Target, a DUF1186 domain-containing protein from Hyphomicrobiales: MPDLGAIDDYLHAIATEEKLPDFAIGICTLRIEEPEPKLRVLLRRAADGAHLSDDESFLLFRGIHILGAARDSKACQPLLHLLRRPFRDVNDLLGDAVTESMAKIVAGVFDGDADALFALMIDSSIDGFVREALFGAATFLAGNAASIATGCGCAR

Starting binder, a 93-residue minibinder: MELSEEESEKWLKRLVAVMVDFLEEGGFKSDEGARAQFKNLMKHLSSVKDEEFKKEFKEFFLEALEKVREKRKDKPFDFYAVLIEELKEALKE

The predicted pose of the binder on its target:
């Protein structure tokens, strides 16, 4: 039970600090099992359309990057559910992450349910930027992890 | 998440089918976005070691693009012609 207060302090920093708190993010990523239940509950609330405070919105935005980096597969379905929401709501919560980071995040949290992933890609009622990000996630998954790690000399 | 080589190949075939559907529907927000996704797909294909699969994939994709171009004669078919020519050149390797 050590560090219960420490993980909550790191989550608080992630939710409130204007400058990205790299140390807190790194700790949460390395010790993903501690913050994961709270991050997943927050993600599910957002996917269900619940109102989020400003602090919760910061935590959600940064939290999905943590979940992706830690490869937390429990976050896959709630993230896909969030991405099904009207694009104005998705964009208000996730902003530029949809075009800049989402393919990587989805590939990171992917839980093996290919049918769920492809179902969103072919659903014409879902926003084109979201569908394009999911297409990108699927190409990362299909091209083998080695090509992502070794084949790209350019940052994106 | 790691896919076996067979699973990765199956996924690439599904991705071509999806991309074809996107192009038929006008599902991409822009021609630039569609071309970027095409380039990403081709980049990941280049890392596949199975040369027979790579050839078969490119031939399948080319056939699918030709069908989309025929169905979408009302679109600026210069865009589709660019993708088709890139794929034909990749097949010469």
């Amino acid at each position: 039970m050590p560090d219960l207060g420490a993980i909550d302090d790191y989550l608080h920093a992630i939710a409130t600090e204007e400058k990205l708190p790299d140390f807190a993010i790194g700790i949460c990523t390395l010790r993903i099992e501690e913050p994961e239940p709270k991050l997943r509950v927050l993600l599910r609330r957002a996917a269900d359309g619940a109102h989020l405070s400003d602090d919760e919105s910061f935590l959600l935005f940064r939290g999905i990057h943590i979940l992706g980096a830690a490869r937390d597969s429990k976050a896959c379905q709630p993230l896909l559910h969030l991405l099904r929401r009207p694009f104005r709501d998705v964009n208000d919560l996730l902003g530029d992450a949809v075009t800049e980071s989402m393919a990587k995040i989805v590939a990171g949290v992917f839980d093996g349910d290919a049918d769920a992933l492809f179902a969103l890609m072919i659903d014409s009622s879902i926003d084109g930027f979201v569908r394009e990000a999911l297409f990108g996630a699927a190409t990362f998954l299909a091209g083998n992890a080695a090509s992502i790690a070794t084949g790209c000399g350019c940052a994106r | 998440m790691e896919l076996s080589e067979e699973e990765s190949e199956k996924w690439l075939k599904r991705l071509v089918a999806v991309m074809v559907d996107f192009l038929e529907e006008g599902g991409f927000k822009s021609d630039e976005g569609a071309r970027a996704q095409f380039k990403n797909l081709m980049k990941h294909l280049s890392s596949v070691k199975d040369e027979e699969f790579k050839k078969e994939f490119k031939e399948f994709f080319l056939e699918a693009l030709e069908k989309v171009r025929e169905k979408r004669k009302d679109k600026p078919f210069d865009f589709y012609a660019v993708l088709i020519e890139e794929l034909k050149e990749a097949l010469k390797e």

The site is a mostly helical surface of the target, where F110, F118, M121, F135, A138 and L141 form a hydrophobic stretch bordered by charged D115, R131 and E132. The binder meets it mainly with helix 1, with help from helix 2.

All structures and effects of changes here are inferred by computation, not measured. Each design is compared with the parent sequence, the best so far, and replaces it only by improving on it.

## Design 1: positions 15 and 30

L15->P with S30->V, predicted call: far worse. Binder L15 lies in helix 1 against target F118, F135, A138 and T139, while loop residue S30 has no lasting contact. The variant cannot be placed reliably on the target. Proline disrupts helices and is the likelier cause, though the changes are not separated.

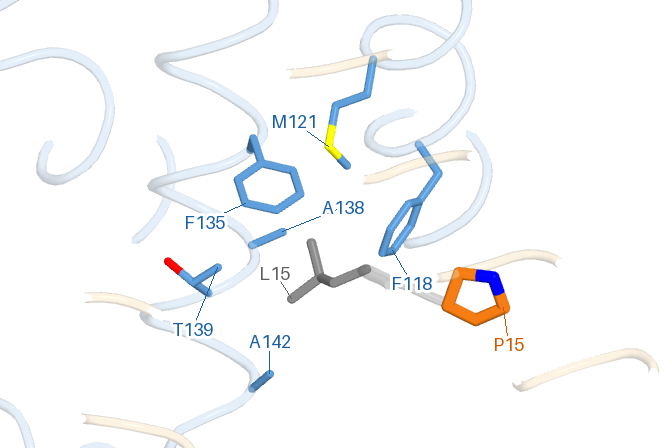
L15->P laid onto the parent's pose near target F118, F135, A138 and T139, with the old side chain gray, the new one orange and target residues blue. Dashes in these pictures mark polar contacts in a single prediction; the text follows the consensus of the predictions, so the two can differ.

## Design 2: position 29

Within the binder, the K29->E change leaves predicted affinity about the same. Loop residue K29 forms a salt bridge with target D127, touches G128 and F129, and hydrogen-bonds to E132 through the backbone. Glutamate keeps only the F129 contact, so those loop interactions apparently contribute little.

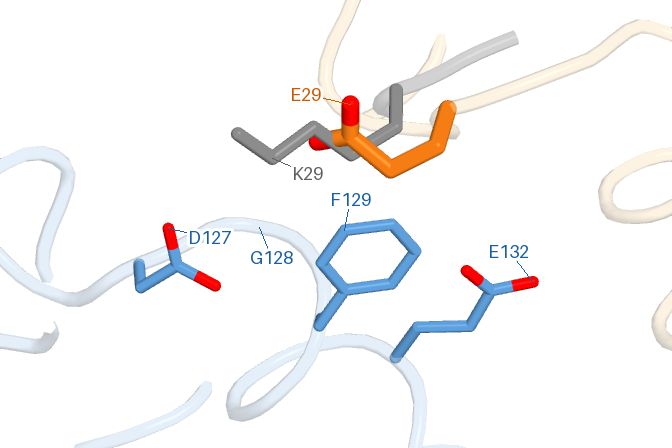
K29->E beside target D127, G128, F129 and E132.

## Design 3: positions 1 and 25

The predicted affinity of the M1->K, E25->D variant comes out behind the parent's. Binder M1 rests on target F110, and E25 in helix 1 pairs with R131. No dependable binding arrangement emerges for the variant. Either a charge beside an aromatic ring or a shortened acid could be responsible.

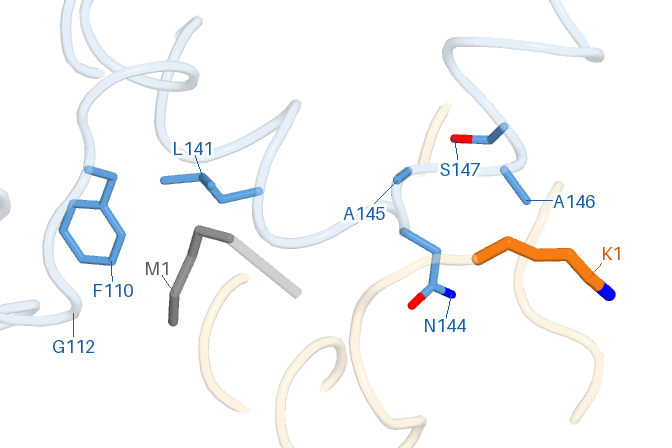
M1->K laid onto the parent's pose near target F110, L141 and A145.

## Design 4: position 11

According to the prediction, W11->F makes the binder better at holding the target. In helix 1, tryptophan touches target F110, A114, L117, F118, A138, L141 and A142. Phenylalanine keeps these except for L117 and A142. The smaller ring still suits this nonpolar pocket, but the contacts do not explain the gain. F11 is carried forward.

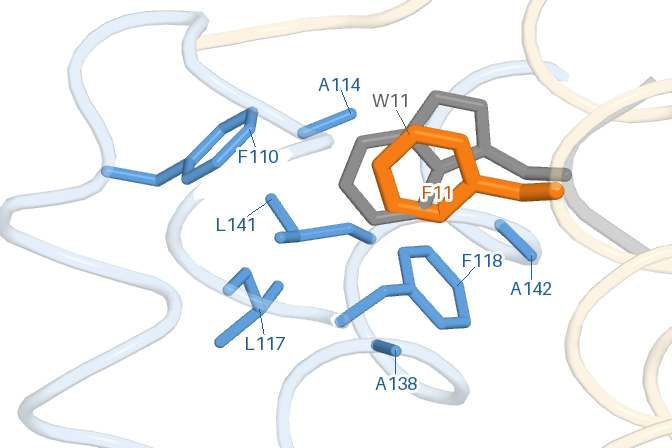
W11->F among target F110, A114, F118, A138 and L141.

## Design 5: positions 11 and 18

F11->W with V18->L, predicted call: far worse. In the parent, F11 fills its pocket and V18, two helical turns along, meets target F118, M121 and F135. The variant finds no convincing fit. Since the starting binder docks with W11, suspicion falls on leucine, which may be too long for position 18.

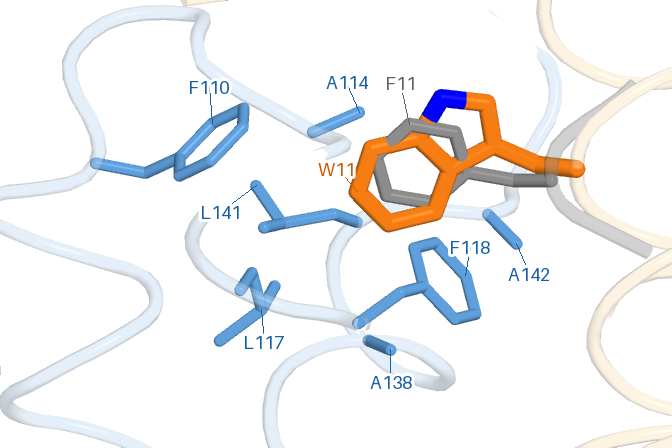
F11->W near target F110, A114, F118 and L141.

## Design 6: positions 18 and 27

Within the binder, the V18->Y and G27->H changes sharply decrease predicted affinity. Tyrosine replaces the compact valine facing target F118, M121 and F135, and histidine replaces a loop glycine that grazes G128. Placement on the target becomes uncertain. Crowding at 18 would agree with design 5, but losing glycine's flexibility could also matter.

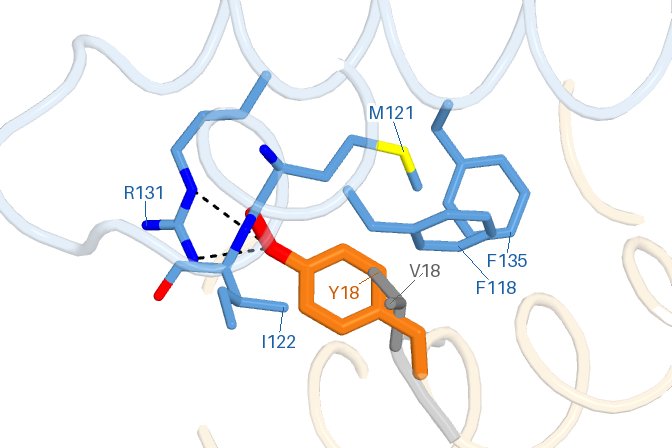
V18->Y near target F118, M121, I122 and F135.

## Design 7: position 26

The computed affinity of the G26->M variant comes out ahead of the parent's. Neither residue, at the end of helix 1, keeps in contact with the target, yet the binder shifts. Its V18 gains target I122, and F22 gains G128 and F135. Meanwhile L3 leaves L141, F11 leaves F110, and S8 loses a hydrogen bond to the A142 backbone.

Methionine favors helices more than glycine does, so it may act indirectly by firming up helix 1. M26 joins the parent sequence.

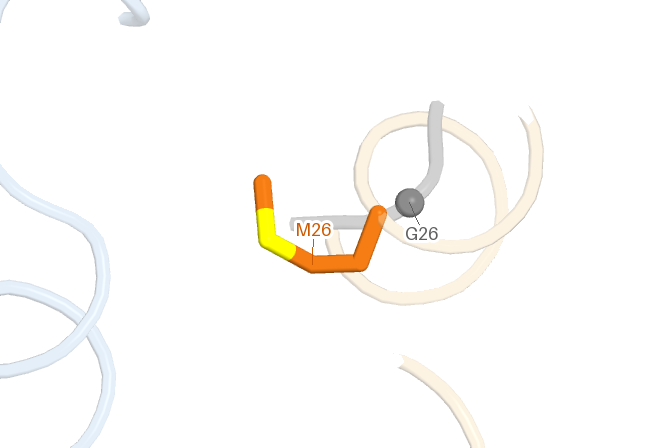
G26->M, with no target residue close enough to be drawn.

## Design 8: positions 8 and 33

According to the prediction, S8->F with G33->Q improves the binder's hold on the target. In helix 1, serine has no persistent contact, whereas phenylalanine covers target A142, A145 and A146. Such small side chains leave room for a ring to lie flat. Position 33 stays off the interface, though glutamine may steady helix 2, so the credit cannot be assigned. Both changes are kept.

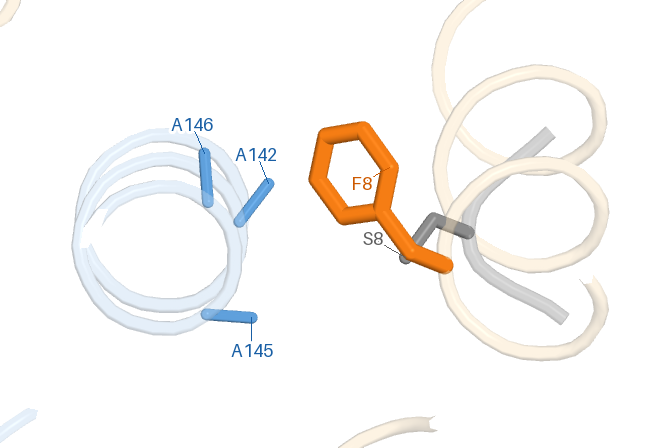
S8->F beside target A142, A145 and A146.

## Design 9: positions 40 and 53

N40->A with F53->D, predicted call: far worse. Binder N40 in helix 2 touches target E132, which alanine scarcely reaches. F53 in helix 3 covers A142, G143 and A146, while aspartate only brushes G143. Trading a ring for a charge on this nonpolar patch is plausibly the larger cost, but both positions lose contact.

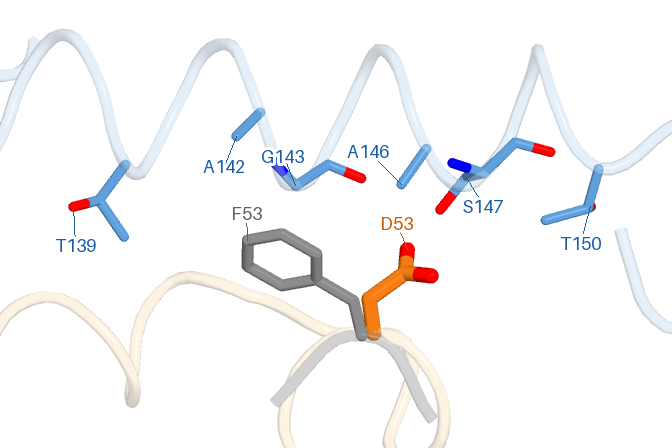
F53->D near target A142, G143 and A146.

## Design 10: positions 1 and 45

Within the binder, the M1->D and L45->F changes decrease predicted affinity. M1 now lies against target L141, and aspartate gives up that contact. Position 45 in helix 2 touches T139 with either side chain, and binder F8 loses A145. As in design 3, a charge at position 1 may suit its hydrophobic neighbors poorly, though the bulkier F45 could also be to blame.

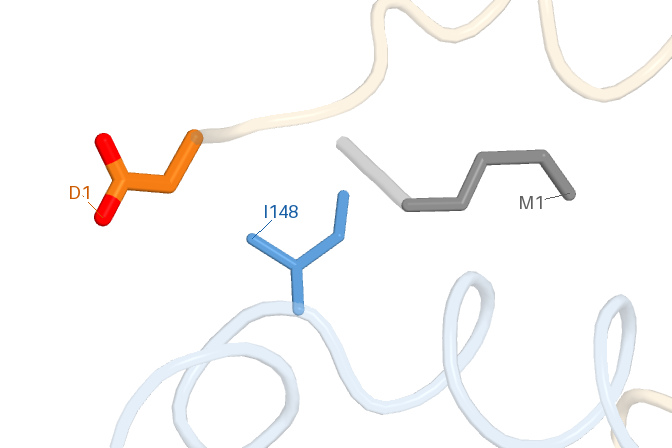
M1->D near target I148, with the parent laid onto the new pose.

## Design 11: position 25

The modelled affinity of the E25->D variant falls behind the parent's. Glutamate forms a salt bridge with target R131, but aspartate, one methylene shorter, hardly reaches it. Binder F8 also loses A145. The charge is unchanged, so reach seems to matter, and this change may account for the loss in design 3.

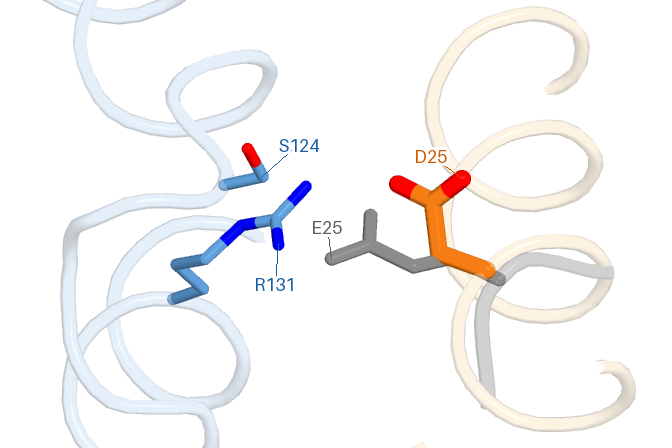
E25->D beside target S124 and R131.

## Design 12: positions 14 and 19

According to the prediction, R14->E with M19->Y makes the binder much worse at holding the target. Both sit in helix 1. Position 14 still touches target F118 but loses its salt bridge to D115, which now faces a like charge. Tyrosine keeps methionine's F135 contact and adds a hydrogen bond to E132.

Elsewhere, binder M1, L41 and L45 lose target L141, F135 and T139, respectively. Repulsion, extra bulk or both may outweigh the new bond.

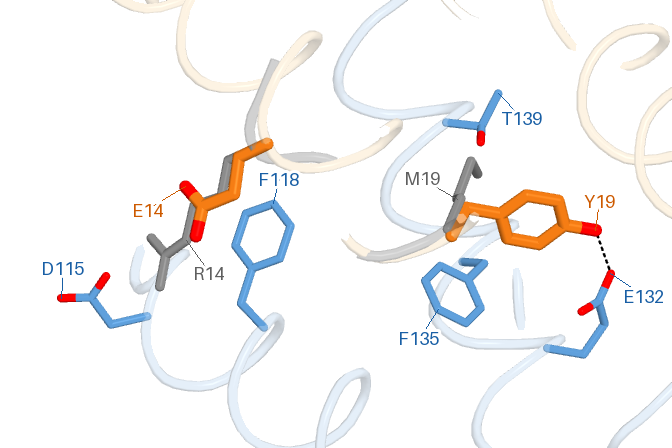
R14->E and M19->Y near target D115, F118, E132 and F135.

## Design 13: position 25

E25->I, predicted call: far worse. Isoleucine cannot replace glutamate's salt bridge to target R131, and the binder no longer settles into a clear position. Together with design 11, this suggests that position 25 needs both negative charge and length.

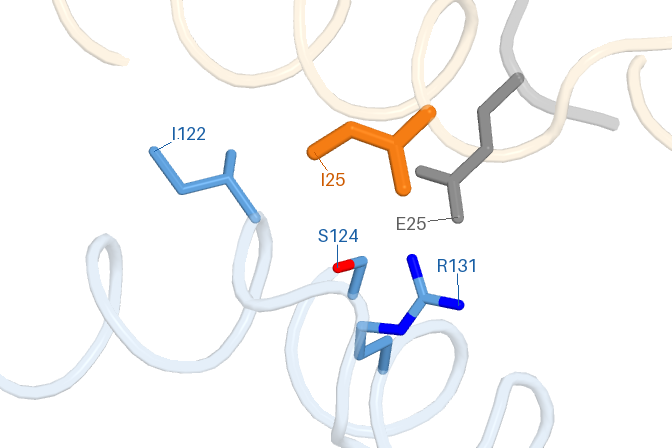
E25->I near target I122, S124 and R131.

## Design 14: positions 18 and 19

Within the binder, the V18->K and M19->A changes greatly reduce expected affinity. Lysine keeps valine's contacts with target I122 and F135 but loses F118 and M121. Alanine still touches F135, with less surface to offer than methionine. A long, charged residue probably fits this hydrophobic spot badly, although every replacement of V18 has come with a second change.

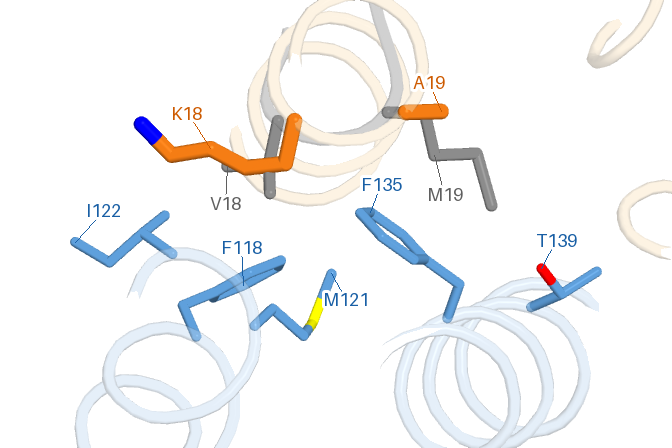
V18->K and M19->A near target F118, M121, I122 and F135.

## Design 15: positions 3 and 22

The predicted affinity of the L3->F, F22->L variant trails the parent's. Loop position 3 touches target A145 either way. In helix 1, F22 spans G128, R131 and F135, while leucine keeps only R131.

Binder L15 gains T139, and Q37 and L41 gain E132, but F8 loses A142, V18 loses I122 and F53 loses A146. The missing ring at 22 is a reasonable suspect, though it is not tested alone.

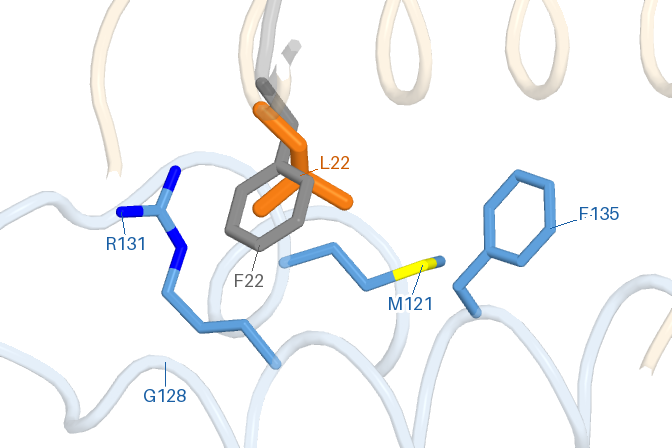
F22->L near target G128, R131 and F135.

## Design 16: position 14

According to the prediction, R14->K leaves the binder about equally good at holding the target. Lysine stays against target F118 but loses arginine's salt bridge to D115. That bridge therefore looks dispensable, at least while the charge stays positive. If position 14 contributes to the loss in design 12, repulsion is a likelier reason than the missing bridge.

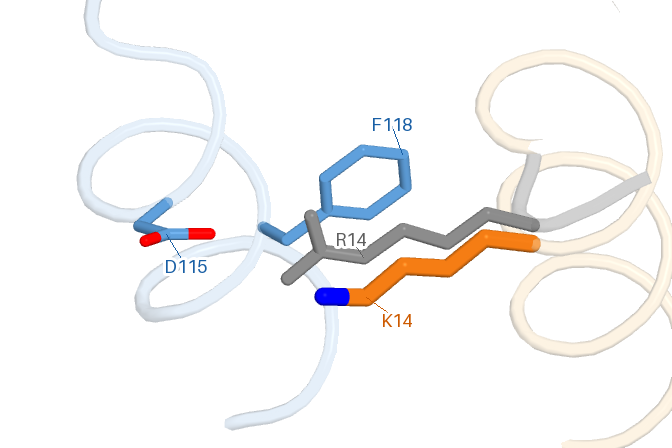
R14->K beside target D115 and F118.

## Design 17: positions 11 and 40

F11->W with N40->R, predicted call: better. Here F11 touches target A114, F118, A138 and A142. Tryptophan gives up A142, adds F110, L117 and L141, and hydrogen-bonds to the A138 backbone. In helix 2, arginine turns asparagine's simple contact with E132 into a salt bridge. Binder L15 gains T139, while F8 loses A145.

Design 4 favors phenylalanine at 11, so either the preferred ring depends on the surrounding changes or R40 supplies the gain. Both changes are kept.

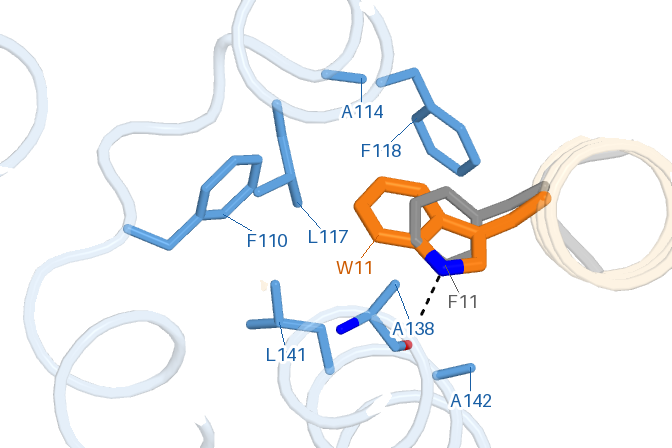
F11->W among target F110, A114, L117, F118, A138 and L141.

## What the target wants

Design 17 is the best overall, with a confidently modelled interface and predicted binding far better than at the start. It carries S8->F, G26->M, G33->Q and N40->R, with position 11 back to tryptophan.

Final binder: MELSEEEFEKWLKRLVAVMVDFLEEMGFKSDEQARAQFKRLMKHLSSVKDEEFKKEFKEFFLEALEKVREKRKDKPFDFYAVLIEELKEALKE

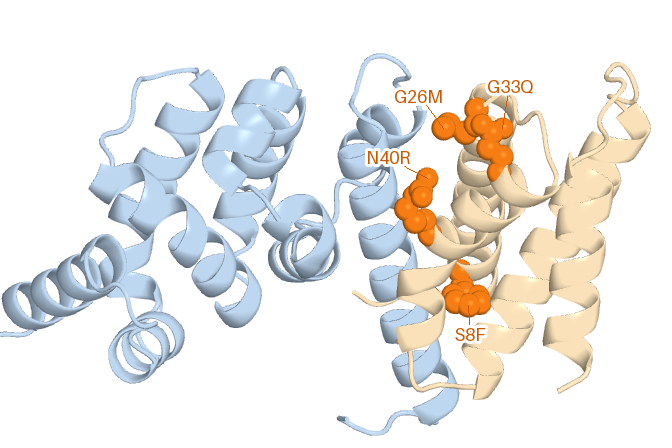
The final complex, with the target pale blue, the binder pale orange and side chains that differ from the start as orange spheres.

The predictions favor a hydrophobic face on binder helix 1: an aromatic ring at 11 in the pocket by target F118 and A138, with L15, compact V18, M19 and F22 around F135. They also favor rings at binder positions 8 and 53 over the small residues near target A142 and A146. Much of this evidence comes from paired changes, so individual preferences remain tentative.

Among the charges, the clearest preference is glutamate at 25, reaching target R131. Arginine at 40 complements target E132, and either arginine or lysine serves at 14, while the salt bridge from 29 appears optional. Away from the interface, methionine is favored over glycine at 26.

The predictions argue against proline within helix 1, larger residues at 18, charges at the hydrophobic contacts made by 1, 18 and 53, an acid at 14 facing target D115, and a shorter or nonpolar side chain at 25.